Biochemist: The target is myelin P2, a lipid-binding protein of peripheral nerve myelin. Its sequence is: MSNKFLGTWKLISSEHFDDYMKALGVGLATRKLGNLAKPTVIISKKGDYITIRTESTFKNTEISFKLGQEFEETTADNRKTKSVVTLERGSLNQVQKWDGKETSIKRKLVDGKMVVECVMKGVTCTRIYEKV

The binder is a nanobody, numbered sequentially along its chain, and it starts as: EVQLVESGGGLVQPGGSLRLSCAASGFLSSLFVVGWFRQAPGQEREFVALILIKDGRSSYSDSARGRFTISRDNAKNTVYLQMNSLKPEDTGVYFCAARLKFDDGKNIKFDYWGQGTQVTVSS

Modelled complex:
């Protein structure tokens, strides 16, 4: 894995996050709360385990995984998913599956920033983080 | 248990203004979020605005944005809704609602509700 993902990242822009949450079935008031969040993402590695921690005013979540190995995840919107993260051409590609549905979260490095692309039912959300 | 008491409703002409108050009594200011909802006759209750009590961040429905302002006074345990440029379609009963702690479900459930205050915008 590229060590360039490791570190602490702060959200600096977000496009179509409301649409993405709506595609996940998140209600209006909850989406309004979600749009207020300014999360910090902390990515670390110990041995073969990669940990992605997301911290915000409302909620802290954390996943720890080995690349290519399926794990169980409880998402911020309380889905219980079977998830896998792979590394392909320098991007961390996460797929979450639940109830016959799926969504993808791709993390890539562009000009020193982490660009996160979330896709659900054809809706694409782009969130950009800068390293602190 | 949190009790919420709305006040400030009334009859107003189109284009006018009202300020609604939501007083929380019997409970400390440790609420996570307070929201305003409204209900016109024969319609479902709809979201208007919310405010995070800790830091004052707020969000609005599309119909409220630009015309309404939600605010709080933690010392008075009171949340306000300043309503400007009122229209006949704003007519309805306005409810204050609150939740003690973050809910990570898909639809936030407000645990406490006031009895409502009537807002009537004359046609």
């Amino acid at each position: 894995m590229s060590n360039k993902f490791l570190g602490t990242w702060k959200l600096i822009s977000s496009e179509h996050f409301d649409d993405y949450m709506k595609a996940l079935g998140v209600g209006l008031a909850t989406r309004k709360l979600g749009n207020l969040a300014k999360p910090t993402v902390i990515i670390s590695k110990k041995g073969d385990y990669i940990t992605i921690r997301t911290e915000s005013t409302f909620k802290n979540t954390e996943i720890s995984f080995k690349l290519g190995q399926e794990f169980e995840e409880t998402t911020a919107d309380n889905r219980k998913t079977k998830s896998v993260v792979t590394l392909e051409r320098g991007s961390l590609n996460q797929v979450q599956k639940w109830d016959g549905k799926e969504t993808s979260i791709k993390r890539k490095l562009v000009d020193g920033k982490m660009v996160v692309e979330c896709v659900m039912k054809g809706v694409t959300c782009t969130r950009i983080y800068e390293k602190v | 248990e949190v009790q919420l008491v709305e006040s400030g409703g009334g009859l107003v002409q189109p284009g006018g203004s009202l300020r609604l108050s939501c007083a929380a009594s019997g409970f400390l200011s440790s609420l996570f979020v307070v929201g305003w909802f409204r209900q016109a006759p024969g319609q479902e209750r709809e979201f208007v605005a919310l405010i995070l009590i800790k830091d004052g961040r707020s969000s609005y429905s599309d119909s409220a944005r630009g015309r309404f302002t939600i605010s709080r006074d933690n010392a008075k345990n009171t949340v306000y809704l300043q309503m400007n440029s009122l229209k006949p379609e704003d007519t309805g009963v306005y409810f204050c609602a609150a939740r003690l702690k973050f809910d990570d479900g898909k639809n936030i459930k407000f645990d406490y509700w006031g009895q409502g205050t009537q807002v009537t915008v004359s046609s």

Where does it sit?

Structural biologist: On the target's helical stretch around L28, A29, T30, K32, L33 and L36, and on nearby loops carrying T57 to K59 and A76 to D77. All structures and outcomes here are computed predictions, with nothing measured in a lab. Each round is compared with the best design so far, the reference.

Biochemist: Round one is L50Y/R57A, in CDR2. L50 rests on target A29 and L33, while R57 hydrogen-bonds to target T57 and the L36 backbone. Does the binder attach better?

Structural biologist: No, it is predicted to attach far less well, and no reliable pose emerges. Tyrosine may crowd the helix, and alanine cannot make arginine's hydrogen bonds. The start remains the reference.

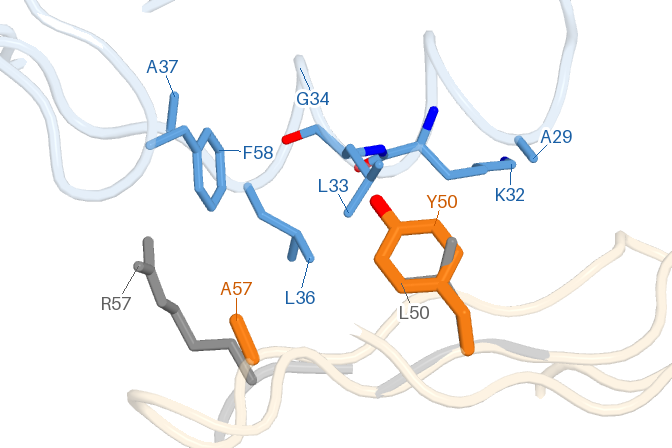
L50Y/R57A laid onto the earlier pose near target A29, L33 and L36, with old side chains gray, new ones orange and target residues blue. Only one of the repeated predictions is pictured each time, with dashes for its possible hydrogen bonds; the text follows the consensus of the predictions, so the two can differ.

Biochemist: Next is F32L/D104G. F32, in CDR1, touches target L33 and F58; D104, in CDR3, forms a salt bridge with target K59. Harmful or helpful?

Structural biologist: Helpful, in the prediction, and this becomes the reference. L32 keeps the contact with target F58, while G104 only grazes target K59, A76 and N78. A smaller hydrophobic residue or a more flexible loop may outweigh the lost bridge.

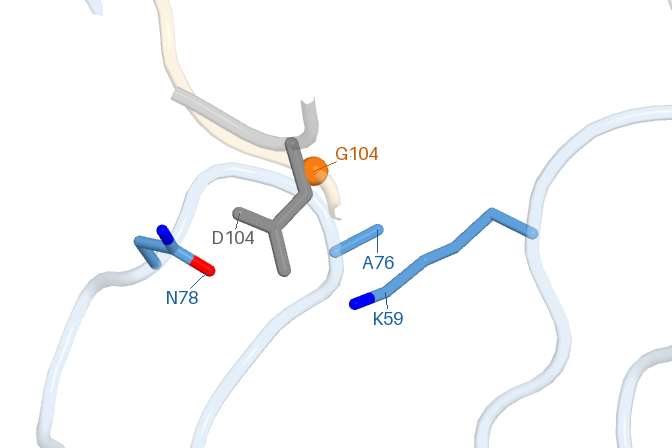
D104G beside target K59, A76 and N78.

Biochemist: R99L/G104E changes CDR3, where R99 has no steady target contact and G104 only those light ones. Does it affect binding at all?

Structural biologist: Yes, it strengthens predicted binding, and both mutations are carried forward. The pose shifts: L99 brushes target L33, and E104 forms a salt bridge with target R53 and lies against target N60. Either the new bridge or removing a charge near a hydrophobic surface could contribute.

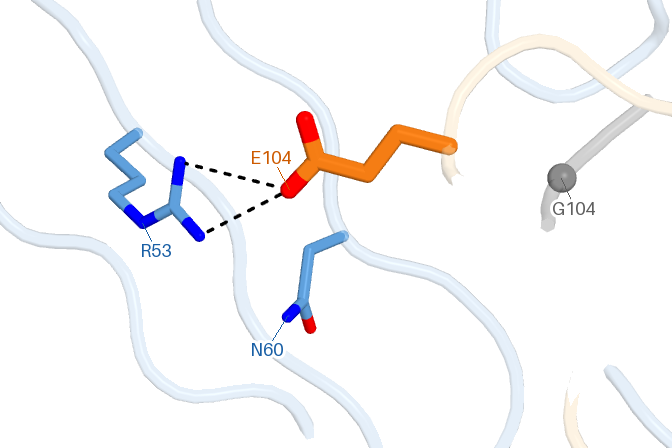
G104E with target R53 and N60, the old binder laid onto the new pose.

Biochemist: In L32T/R57D, the old leucine contacts target F58 and the arginine bonds to the target's L36 backbone. Is attachment better?

Structural biologist: No, it is modelled as worse. T32 and D57 scarcely reach those partners, and binder E104 loses its bridge. Polar threonine probably suits an aromatic neighbor less well, and aspartate cannot donate arginine's hydrogen bond.

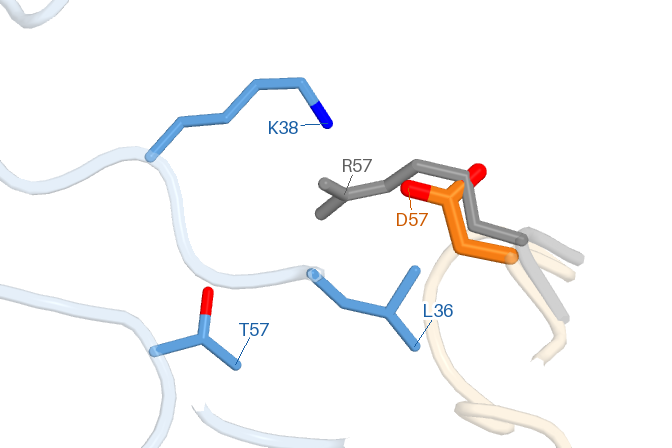
R57D near target L36, K38 and T57.

Biochemist: L32Y/I108F replaces two residues lying against target F58, with I108, in CDR3, also meeting target K59. Does that harm or help?

Structural biologist: It harms the predicted complex greatly. Y32 merely skims target T57, although F108 contacts target T30, F58 and K59. Two added rings may be too bulky here.

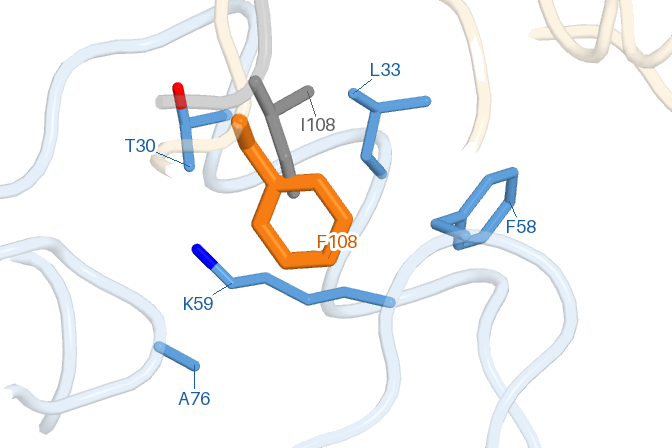
I108F among target T30, L33, F58 and K59.

Biochemist: S59M/I108W changes that same isoleucine, along with a CDR2 serine resting on target K32. Any effect on binding?

Structural biologist: Yes, predicted binding weakens sharply, leaving no trustworthy pose to read contacts from. Both side chains grow, so crowding is plausible.

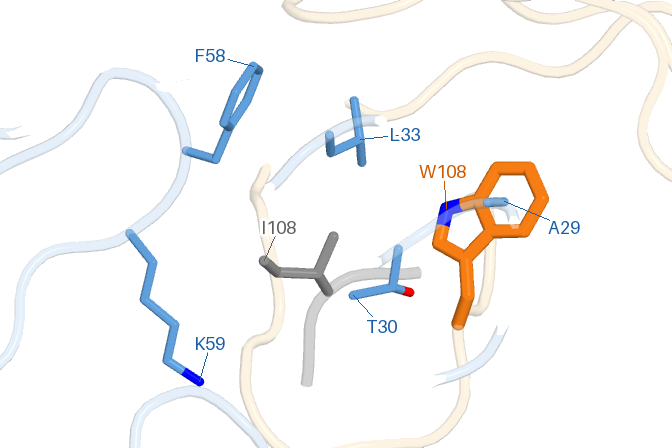
I108W laid onto the earlier pose near target T30, L33, F58 and K59.

Biochemist: L32V/V33I is in CDR1, where both old residues touch target F58 and V33 also touches target L33. Does this version attach better?

Structural biologist: No, far less well by computation. V32 and I33 keep the same partners, while binder E104 loses its bridge to target R53. The contacts don't readily explain so large a drop.

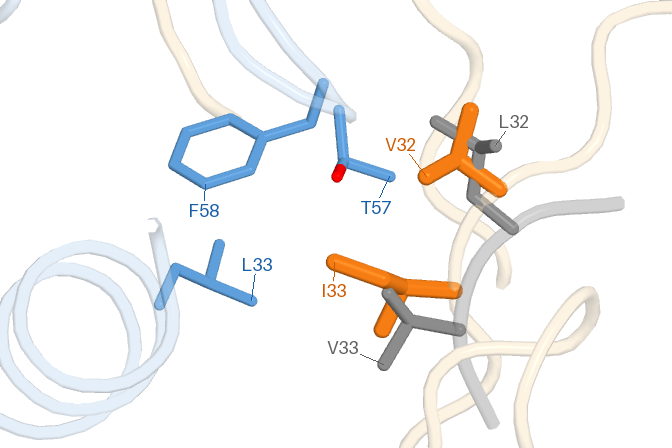
L32V/V33I beside target L33, T57 and F58.

Biochemist: Take E104S/N107T. E104 makes that bridge, and N107 hydrogen-bonds to target N78. Harmful or helpful?

Structural biologist: Neither; the prediction is roughly neutral, so the reference stays. T107 preserves the hydrogen bond, and S104 just brushes target N60. This suggests the bridge is dispensable.

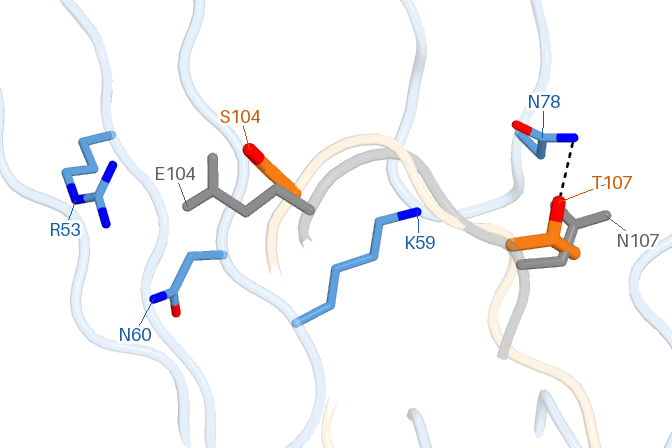
E104S/N107T with target R53, N60 and N78.

Biochemist: With L50D/S59T, the outgoing leucine sits on target L33 and the serine on target K32. Does binding change?

Structural biologist: Yes, it is expected to be much weaker, and the binder cannot be placed with confidence. Burying a carboxylate against leucine is probably costly, though threonine's extra methyl group may matter too.

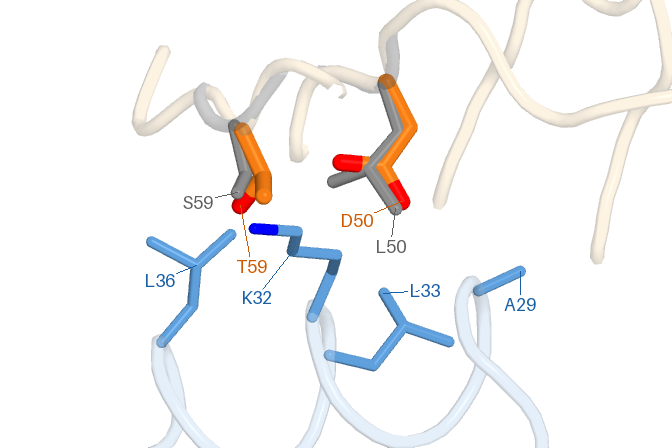
L50D/S59T laid onto the earlier pose near target K32 and L33.

Biochemist: R57F/F102E replaces the arginine bonded to the target's L36 backbone and a CDR3 phenylalanine currently without a steady partner. Is attachment improved?

Structural biologist: No, it is predicted to be far poorer. The pose is different, with F57 grazing target N78 and E102 grazing target K32. Exchanging charged and aromatic character at both sites may disfavor the earlier arrangement.

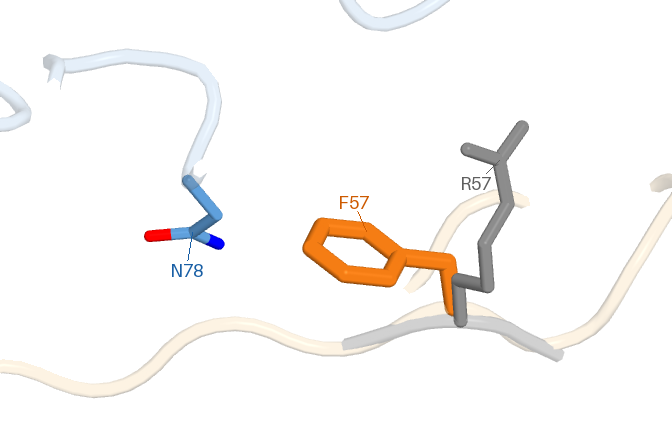
R57F near target N78, the old binder laid onto the new pose.

Biochemist: R57W/S58A alters that arginine and its neighbor, which lightly touches target L36. Does the complex suffer or benefit?

Structural biologist: It suffers badly in the prediction, with no dependable pose. Tryptophan may fit poorly at this edge of the site, but its effect can't be separated from alanine's.

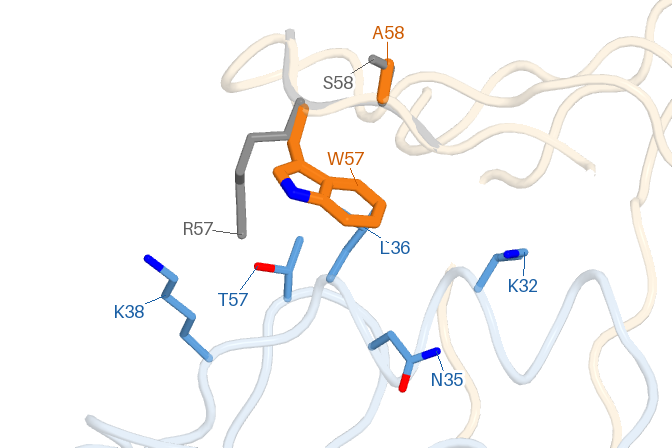
R57W/S58A laid onto the earlier pose near target L36, K38 and T57.

Biochemist: L52I/R57Q changes the same arginine and a CDR2 leucine lying against target F58. Does it do anything to binding?

Structural biologist: Not really; predicted binding is about the same, and the reference stands. I52 contacts target L36 and F58, while Q57 loses the backbone hydrogen bond. That bond seems nonessential, unless isoleucine's packing compensates.

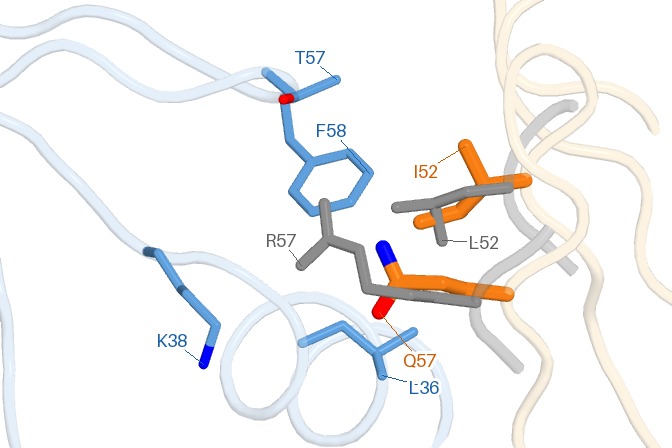
L52I/R57Q beside target L36, T57 and F58.

Biochemist: In L32Y/F110W, L32 starts against target F58, and F110, in CDR3, hardly reaches target A29. Does the binder attach better?

Structural biologist: No, less well as modelled. Y32 meets target F58 and hydrogen-bonds to the backbone there and at T57, while W110 remains peripheral. The pose shifts, and binder F37 and E104 lose contacts as binder L52 and F102 gain some. Accommodating larger rings may cost more than the new bonds return.

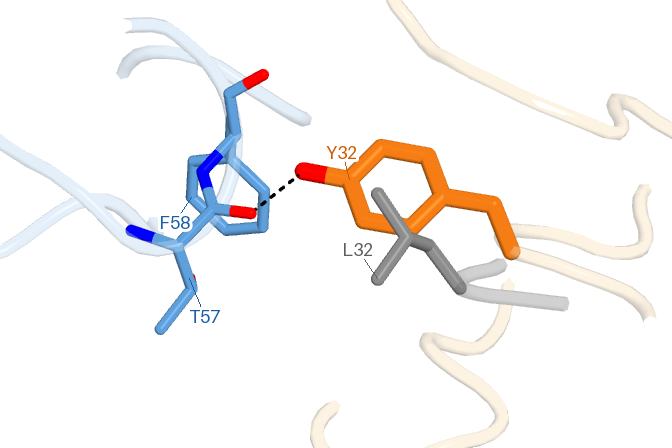
L32Y with target T57 and F58.

Biochemist: L50I/E104G replaces the leucine on target L33 and the glutamate touching target R53 and N60. Harmful or helpful?

Structural biologist: Helpful, by prediction, and it becomes the reference. I50 still meets target L33, and G104 skims target K59, A76 and N78. In a shifted pose, binder R57 bonds to target T57 and binder F102 settles on target T30 and L33, though binder V33, K106 and N107 lose contacts. Isoleucine's shape, glycine's flexibility or both may allow a better fit.

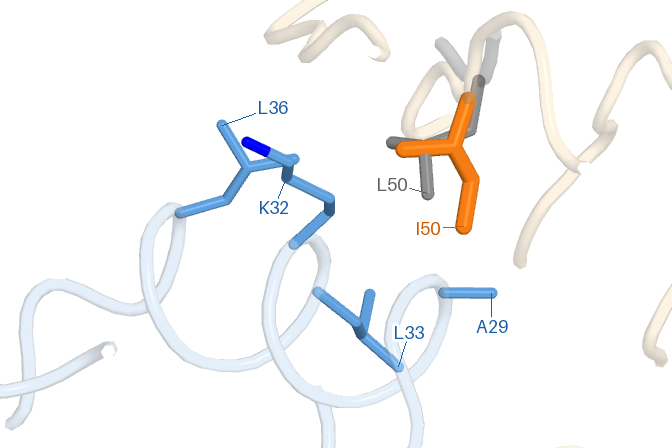
L50I near target A29, K32, L33 and L36.

Biochemist: Now L52R/I108V. L52 lightly touches target L33, L36 and F58, and I108 nestles against target A29, T30 and L33. Is binding affected?

Structural biologist: Yes, computed binding weakens. R52 contacts target F58 and bonds to target T57, but binder R57 loses its own bond there. V108 keeps a backbone hydrogen bond to target T30 but no longer packs against it. The variant may simply trade one bond for another while giving up packing.

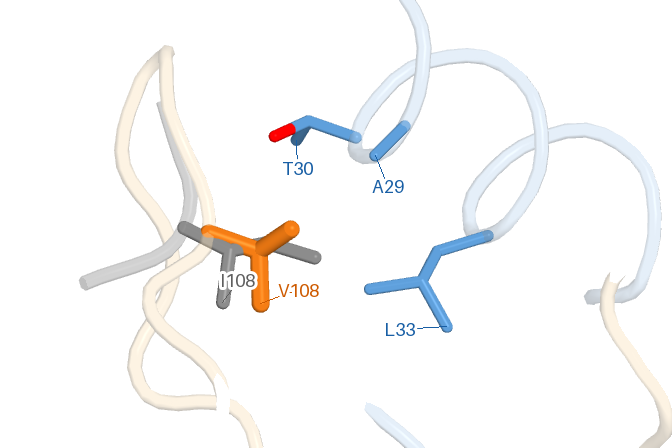
I108V beside target A29, T30 and L33.

Biochemist: Which design ranks highest overall?

Structural biologist: The one from round fourteen, carrying F32L/L50I/R99L/D104G. It ranks far above the start, with a confidently predicted interface. Its sequence is: EVQLVESGGGLVQPGGSLRLSCAASGFLSSLLVVGWFRQAPGQEREFVAIILIKDGRSSYSDSARGRFTISRDNAKNTVYLQMNSLKPEDTGVYFCAALLKFDGGKNIKFDYWGQGTQVTVSS

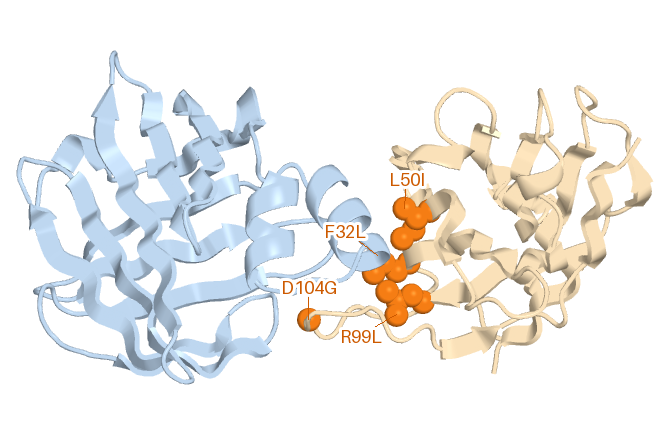
The whole final complex, with the target pale blue, the binder pale orange and side chains that differ from the start as orange spheres.

Biochemist: So what does this target want from a binder?

Structural biologist: The predictions favor hydrophobic cover for its helix. Binder F47 lies on target L28, A29 and K32, and binder I50, F102 and I108 surround target L33. Binder L32 covers target F58 nearby. Medium-sized aliphatic residues fare best at binder positions 32, 50 and 108, although mutations come in pairs, so individual preferences are inferences.

Polar contacts surround that core, many through the backbone. Binder K106 hydrogen-bonds to target L24, G27 and T30 and forms a salt bridge with target D77. The backbones of binder Y60, D103 and G105 bond to target K32, N78 and A76, respectively. In the binder, the predictions also favor a long polar residue at 57, small serine at 59, and glycine at 104, where a salt bridge appears unnecessary.

They disfavor variants with aromatics at binder positions 50, 57 or 108, tyrosine or shorter branched residues at 32, aspartate at 50 or 57, or added bulk at 59.